The nanobody covered a mostly hydrophobic, helical stretch of its target, a bacterial DUF3291 domain-containing protein. The surface there was made largely of aromatic and aliphatic side chains and a proline, with an arginine toward one end.

Target sequence: MPVVSVTRLRLRSAWFLPAFLFHAIRSQLQSKRAAGNISTQVLNDANLAFWTLTVWRDKDAMRAYMISGAHKTAMPKLMAWCDEAAMADWTQDHPAPPSWADAHKRLIAEGRRSKVRQPSRRQLDFVIPPPRA

Starting nanobody: QVQLQESGGGLVQPGGSLRLSCAASGSTFIILFAGWYRQVPGKERELVATIFFNGSTLFADSARGRFTISRGNAKNTVYLQMNNLKPEDTAVYYCWSVVIGEKVDETWGQGTQVTVSS

The predicted pose of the binder on its target:
């Protein structure tokens, strides 16, 4: 059963952009090479927001990616750099990635906030602007 | 290992222009992201401009409308064109890049001084 994961991250300052992009591209490459990855898509949104959408063969494949390698190394840094961070994952009966609009709807309905060190008002209120694709 | 060399800094009158260059050299690589930061003594480094692989750009508010960032034809050099310079633009300017070759690397240059005399 395919699993979809969506993450939206917003940097609290452009100061972190070089380090963020370094870790983001490493995580993206890790996901594309990971066993069980079906697709990896990213979106550079407005206001220093960045979306990642991945589709996996099953939940075990997704979990193995998330707890290892570049993705694992980046997580503590992301909590310090971001003032907004939210994620959702779900199963579906087909491997095709959802649209960014549908991923946003799932994130609002079923998502959870990550523990960022300096949350924005939108983070505290769980307000997630729609992606600008 | 990729190395970055900045050039084009110097002393300029208010209202003048400078063009900073950042040349990347080393083993085979592709520049994915590049840009410029600046640092005034006693202050944090701040973003000036970033250019993405697809050519899109991001500017700090202080640079928007006055500065332009671009790549050279060979894509191993990144330029920052700075126009209508002000004393507030006085800083050390650092080039940075994220490159991909055998692996992904983040690299910074040594910095180049820009001084806008009042």
């Amino acid at each position: 059963m395919p699993v979809v994961s969506v993450t939206r991250l917003r940097l609290r300052s452009a100061w972190f952009l070089p380090a963020f992009l370094f870790h983001a591209i490493r995580s993206q490459l890790q996901s594309k090479r990971a066993a069980g990855n079906i697709s990896t898509q990213v979106l550079n949104d407005a206001n220093l927001a960045f979306w990642t959408l991945t589709v996996w063969r099953d939940k075990d494949a997704m979990r193995a990616y998330m707890i290892s390698g570049a993705h694992k190394t980046a997580m503590p840094k992301l909590m310090a750099w971001c003032d907004e961070a939210a994620m959702a994952d779900w199963t579906q009966d087909h491997p095709a990635p959802p649209s960014w609009a549908d991923a946003h709807k799932r994130l609002i309905a079923e998502g959870r906030r990550s523990k960022v060190r300096q949350p924005s008002r939108r983070q505290l209120d769980f307000v997630i602007p729609p992606p600008r694709a | 290992q990729v190395q970055l060399q900045e050039s084009g800094g110097g002393l300029v009158q208010p209202g003048g222009s400078l063009r900073l260059s950042c040349a990347a050299s080393g083993s085979t690589f592709i520049i994915l992201f590049a840009g410029w930061y600046r640092q005034v003594p006693g202050k944090e480094r701040e973003l000036v401009a970033t250019i993405f692989f697809n050519g899109s750009t991001l500017f700090a508010d202080s640079a928007r409308g006055r500065f332009t960032i671009s790549r050279g034809n060979a894509k191993n050099t990144v330029y920052l064109q700075m126009n209508n310079l002000k004393p507030e633009d006085t800083a050390v300017y650092y080039c940075w890049s994220v490159v991909i070759g055998e692996k992904v690397d983040e690299t910074w240059g040594q910095g180049t001084q820009v001084t806008v005399s009042s």

The structures were models, and whether a change raised or lowered binding was a computed prediction that no experiment checked. Numbering runs sequentially along each chain and follows no antibody scheme.

At the start, the binder's CDR1 lay against target L21 and I25, its CDR2 against L17 and L21, and its CDR3 along P18, L21, F22, I25 and R26. Framework residues covered target A14, W15 and P18. Each variant carried one change and was compared with the parent, meaning the best design up to that point.

Changing F to N at position 52, in CDR2, reduced predicted binding. The phenylalanine had rested against target L21, whereas the asparagine variant could not be placed reliably on the target. A small polar amide is probably a poor substitute for a ring beside a leucine.

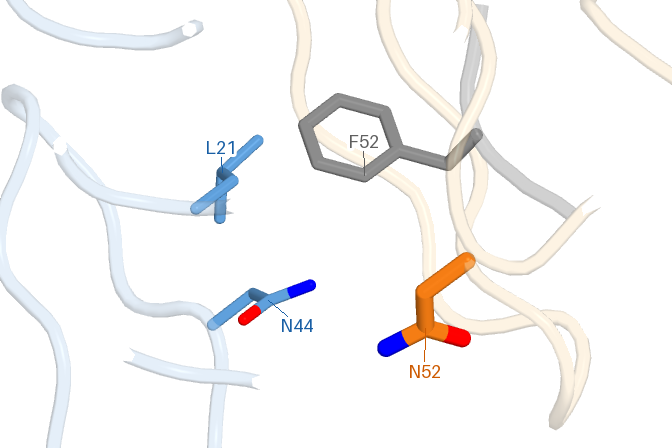
F to N at binder position 52 near target L21 and N44, with the old side chain in gray, the new one in orange and target residues in blue. The close-ups each come from a single predicted structure, whose polar contacts are dashed; the description keeps to bonds found in a majority of the models.

F to H at position 33, in CDR1, gave a far better predicted binder and became the parent. The phenylalanine had touched target L21 and I25. The histidine kept L21, and binder V98 gained a contact with that same leucine. The smaller ring may have let the neighboring loops settle more comfortably, though these contacts hardly account for so large a gain.

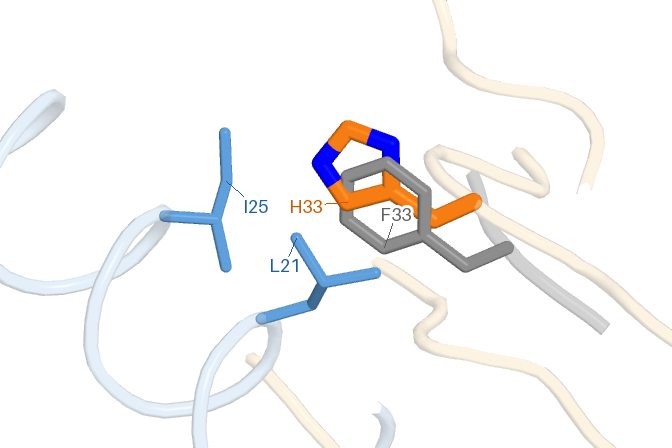
F to H at binder position 33, shown with target L21 and I25.

With F to H at position 52, the variant was far inferior by the score. In this parent, F52 reached from target L21 to N44 and F50, two strand residues beside the helix. Histidine yielded no dependable binding pose, which suggests that a smaller, more polar ring could not fill that role.

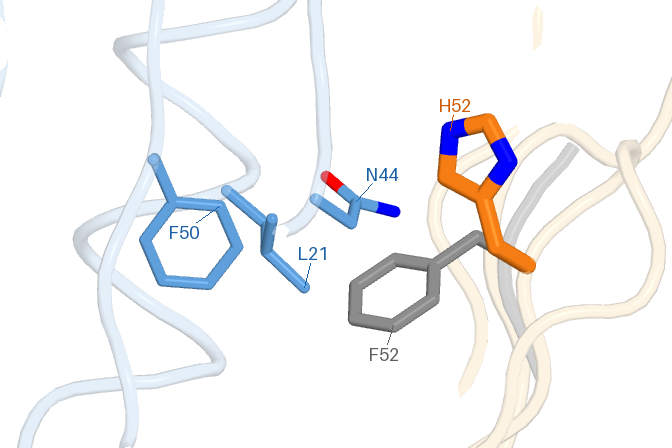
F to H at binder position 52 beside target L21, N44 and F50.

H to W at position 33 sharply reduced predicted binding. The histidine had sat against target L21, and with tryptophan the model no longer settled on a convincing complex. Since histidine had also beaten phenylalanine, limited room is a plausible explanation.

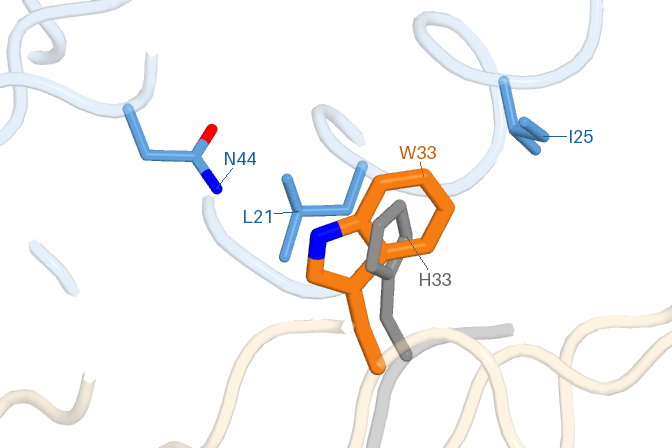
H to W at binder position 33, with target L21, I25 and N44.

Predicted binding improved with E to L at position 106, in CDR3, and this change was carried forward alongside H33. Both side chains lay against target P18 and F22. The partners were the same, so the benefit may have come from taking a carboxylate, which is costly to shield from water, off a nonpolar patch.

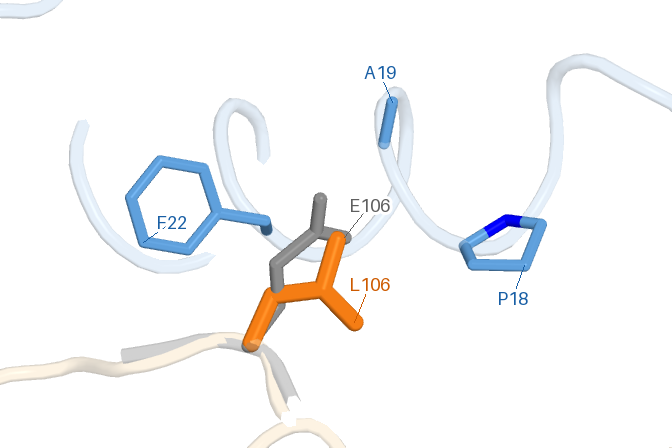
E to L at binder position 106 next to target P18, A19 and F22.

V to D at position 104, also in CDR3, left predicted binding about the same, so valine stayed. It had touched target F22, I25 and R26. Aspartate kept F22 and formed a salt bridge with R26 but gave up I25. Contacts that this parent made between binder H33 and target I25, and between binder Y37 and target W15, also disappeared. The new charge pair seems to have only offset the lost packing.

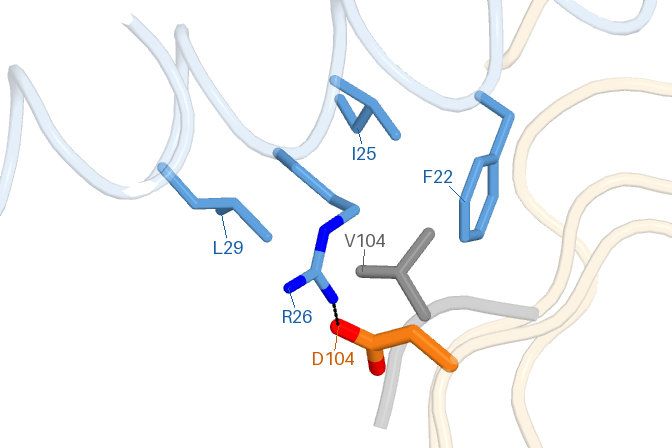
V to D at binder position 104 among target F22, I25, R26 and L29.

L to Q at position 106 made no real difference to predicted binding, and leucine was retained. Glutamine held on to target F22 but not P18, while binder L32, H33 and V104 all lost touch with target I25. The contacts did not explain why this cost so little. Still, a neutral amide matching leucine fit the idea that the earlier gain came mainly from removing the charge.

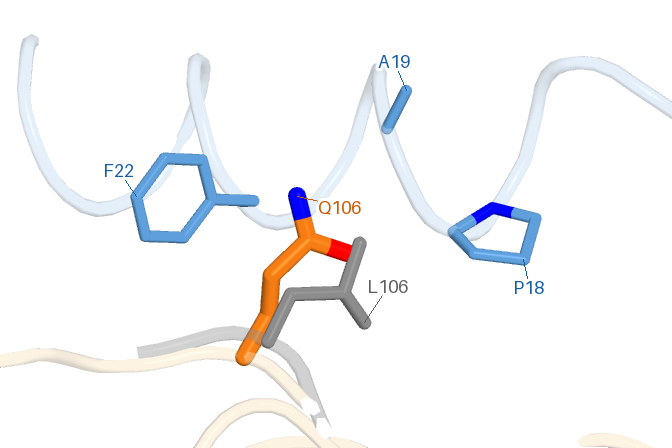
L to Q at binder position 106, shown with target P18, A19 and F22.

W to M at position 96, at the base of CDR3, produced a poorer predicted binder. The tryptophan had spanned target P18 and L21, about one helical turn apart. Methionine reached only P18, and binder Y37 lost its contact with target W15. A thin, flexible chain probably could not cover the area that the broad indole ring had.

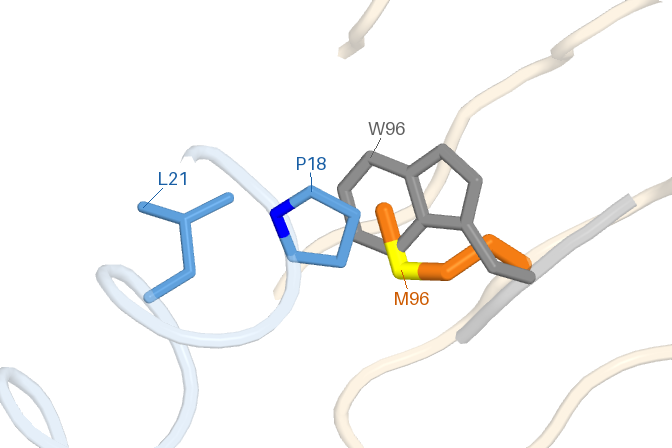
W to M at binder position 96 beside target P18 and L21.

The variant with F to M at position 52 was inferior by the score. Methionine preserved the contacts with target N44 and F50 but let go of L21. Being hydrophobic was apparently not enough, and the phenyl ring may have mattered because it touched the helix and the strands at once.

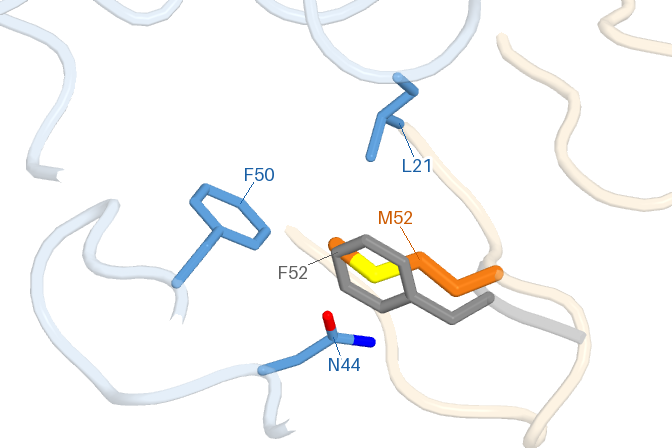
F to M at binder position 52, with target L21, N44 and F50.

W to I at position 96 made a much poorer predicted binder. Like methionine, isoleucine kept target P18 and lost L21. Its shorter, branched shape may have left a bigger gap, although the remaining contact did not show why it fared so much worse.

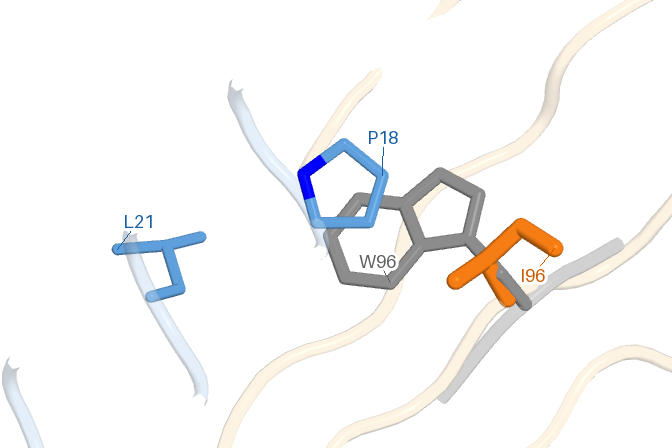
W to I at binder position 96 near target P18 and L21.

Predicted binding fell steeply with V to H at position 104. The histidine lost all of valine's partners, target F22, I25 and R26, and touched L29 farther along the helix instead. Binder H33 also came away from target I25. The ring was probably too bulky for a spot that had accepted both valine and aspartate.

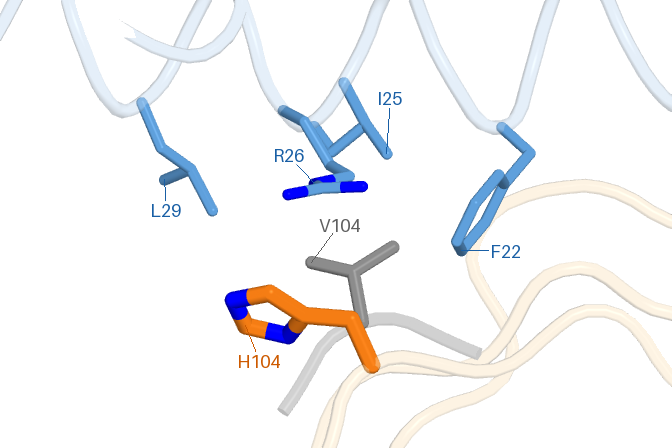
V to H at binder position 104, shown with target F22, I25, R26 and L29.

F to I at position 52 reduced predicted binding. Isoleucine retained target L21 and N44 but missed F50, and binder H33 and V104 both lost target I25. Methionine had dropped one side of the site and isoleucine dropped the other, which suggested that neither had the shape to span it.

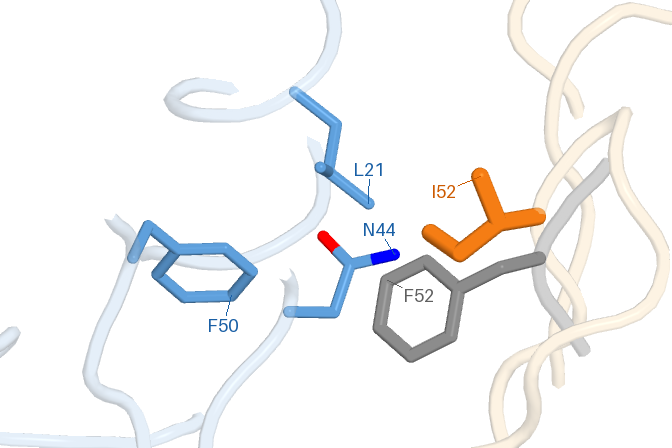
F to I at binder position 52 next to target L21, N44 and F50.

F to N at position 52, now made in the parent carrying H33 and L106, was far inferior by the score. Where phenylalanine had engaged target L21, N44 and F50, asparagine only grazed N44. The changes elsewhere had evidently not made the ring dispensable.

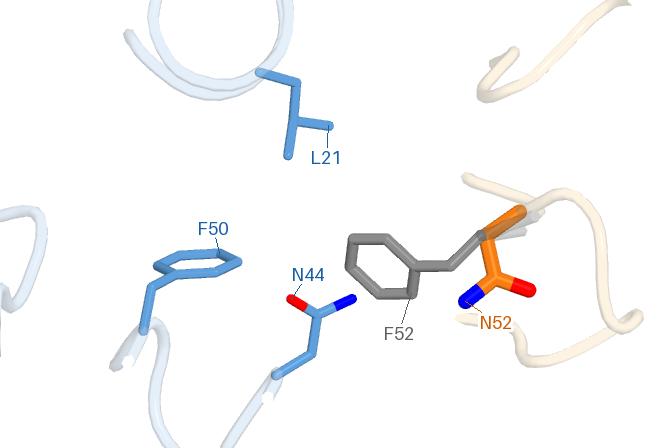
F to N at binder position 52 among target L21, N44 and F50.

V to M at position 98, in CDR3, gave a poorer predicted binder. Methionine kept valine's contacts with target L21 and F22 and added I25, but binder H33 lost its own contact with I25. The longer chain may have crowded its neighbor, so reaching an extra target residue brought no net benefit.

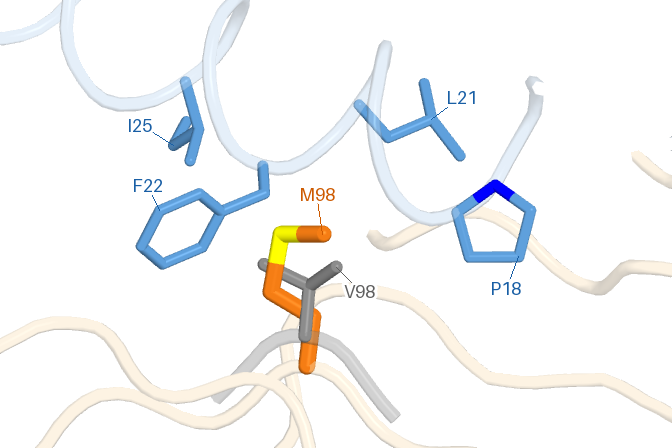
V to M at binder position 98, with target P18, L21, F22 and I25.

W to L at position 96 greatly reduced predicted binding. The tryptophan's hold on target P18 and L21 gave way to a model with no trustworthy placement of the binder. Leucine thus joined methionine and isoleucine in pointing to a need for a large, flat side chain here.

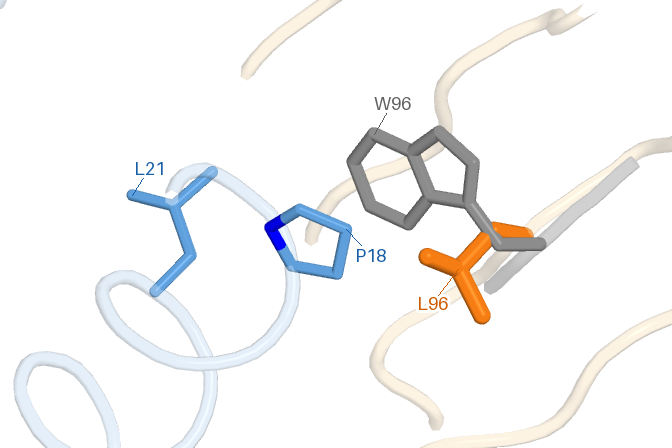
W to L at binder position 96, shown with target P18 and L21.

D to H at position 105, in CDR3, was superior by the score and joined H33 and L106 in the parent. Aspartate and histidine each only brushed target F22, so direct contact did not explain the gain. Removing another negative charge near the nonpolar patch could have helped, as could an effect on the loop's shape.

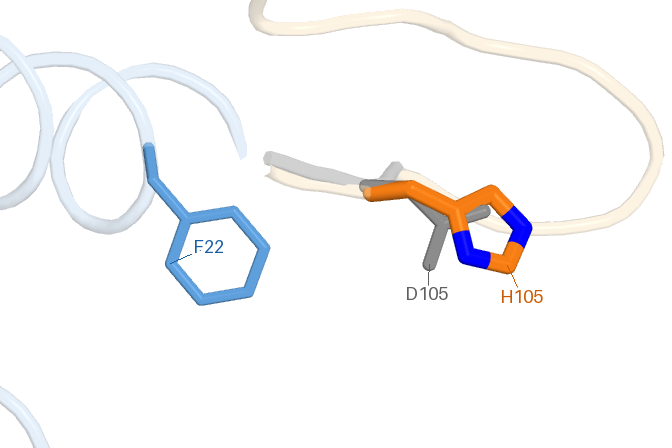
D to H at binder position 105 near target F22.

With L to F at position 32, in CDR1, predicted binding was reduced. Both residues lay against target I25, so the larger ring found no new partner. It may have fit less neatly against the isoleucine, but the contacts gave no clear reason.

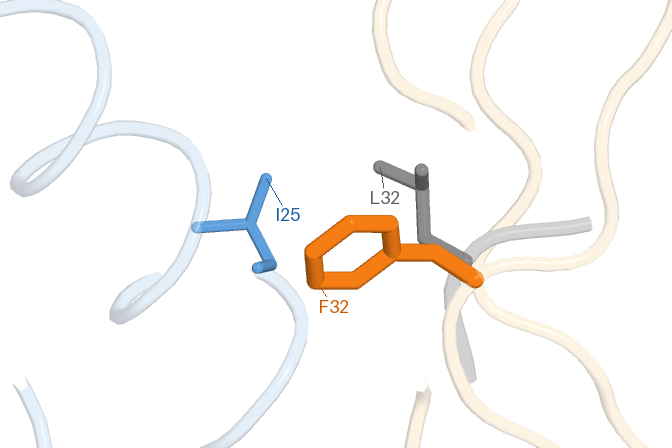
L to F at binder position 32 beside target I25.

E to D at position 102, in CDR3, left predicted binding essentially unchanged and was not kept. Neither residue made a lasting contact with the target. Shortening a side chain away from the interface while preserving its charge would be expected to matter little.

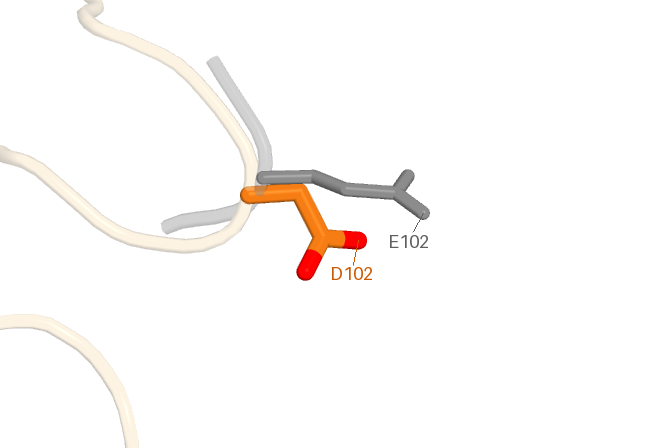
E to D at binder position 102, with no target residue close enough to be drawn.

The best design overall carried F to H at position 33, D to H at position 105 and E to L at position 106. It was a far better predicted binder than the starting nanobody, and its interface was modelled with confidence.

Final nanobody: QVQLQESGGGLVQPGGSLRLSCAASGSTFIILHAGWYRQVPGKERELVATIFFNGSTLFADSARGRFTISRGNAKNTVYLQMNNLKPEDTAVYYCWSVVIGEKVHLTWGQGTQVTVSS

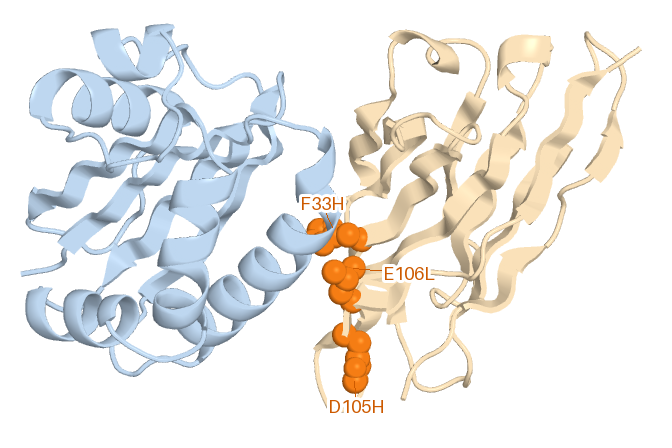
The whole final complex, with the target in pale blue, the binder in pale orange and the side chains that differ from the start as orange spheres.

For this target, the predictions favored closely fitted cover over P18, L21, F22 and I25. Two binder aromatics appeared to carry much of the interface: W96 across target P18 and L21, and F52 linking target L21 to N44 and F50. Every replacement tried at either position reduced predicted binding, even the hydrophobic ones. The framework also made contacts, with binder Y37 hydrogen bonding to the backbone of target A14, R45 against W15 and W108 against P18, but those positions were never varied.

Around the two aromatics, the predictions favored modest side chains: leucine at binder position 32, histidine at 33, and valine at 98 and 104. Aspartate did about as well at 104, where it could pair with target R26. Near target P18 and F22, they preferred leucine or glutamine at binder position 106 and histidine at 105 to the original acids. The changes to avoid, by these predictions, were giving up the rings at 52 and 96, adding bulk at 32, 33, 98 or 104, and leaving negative charge at 105 or 106.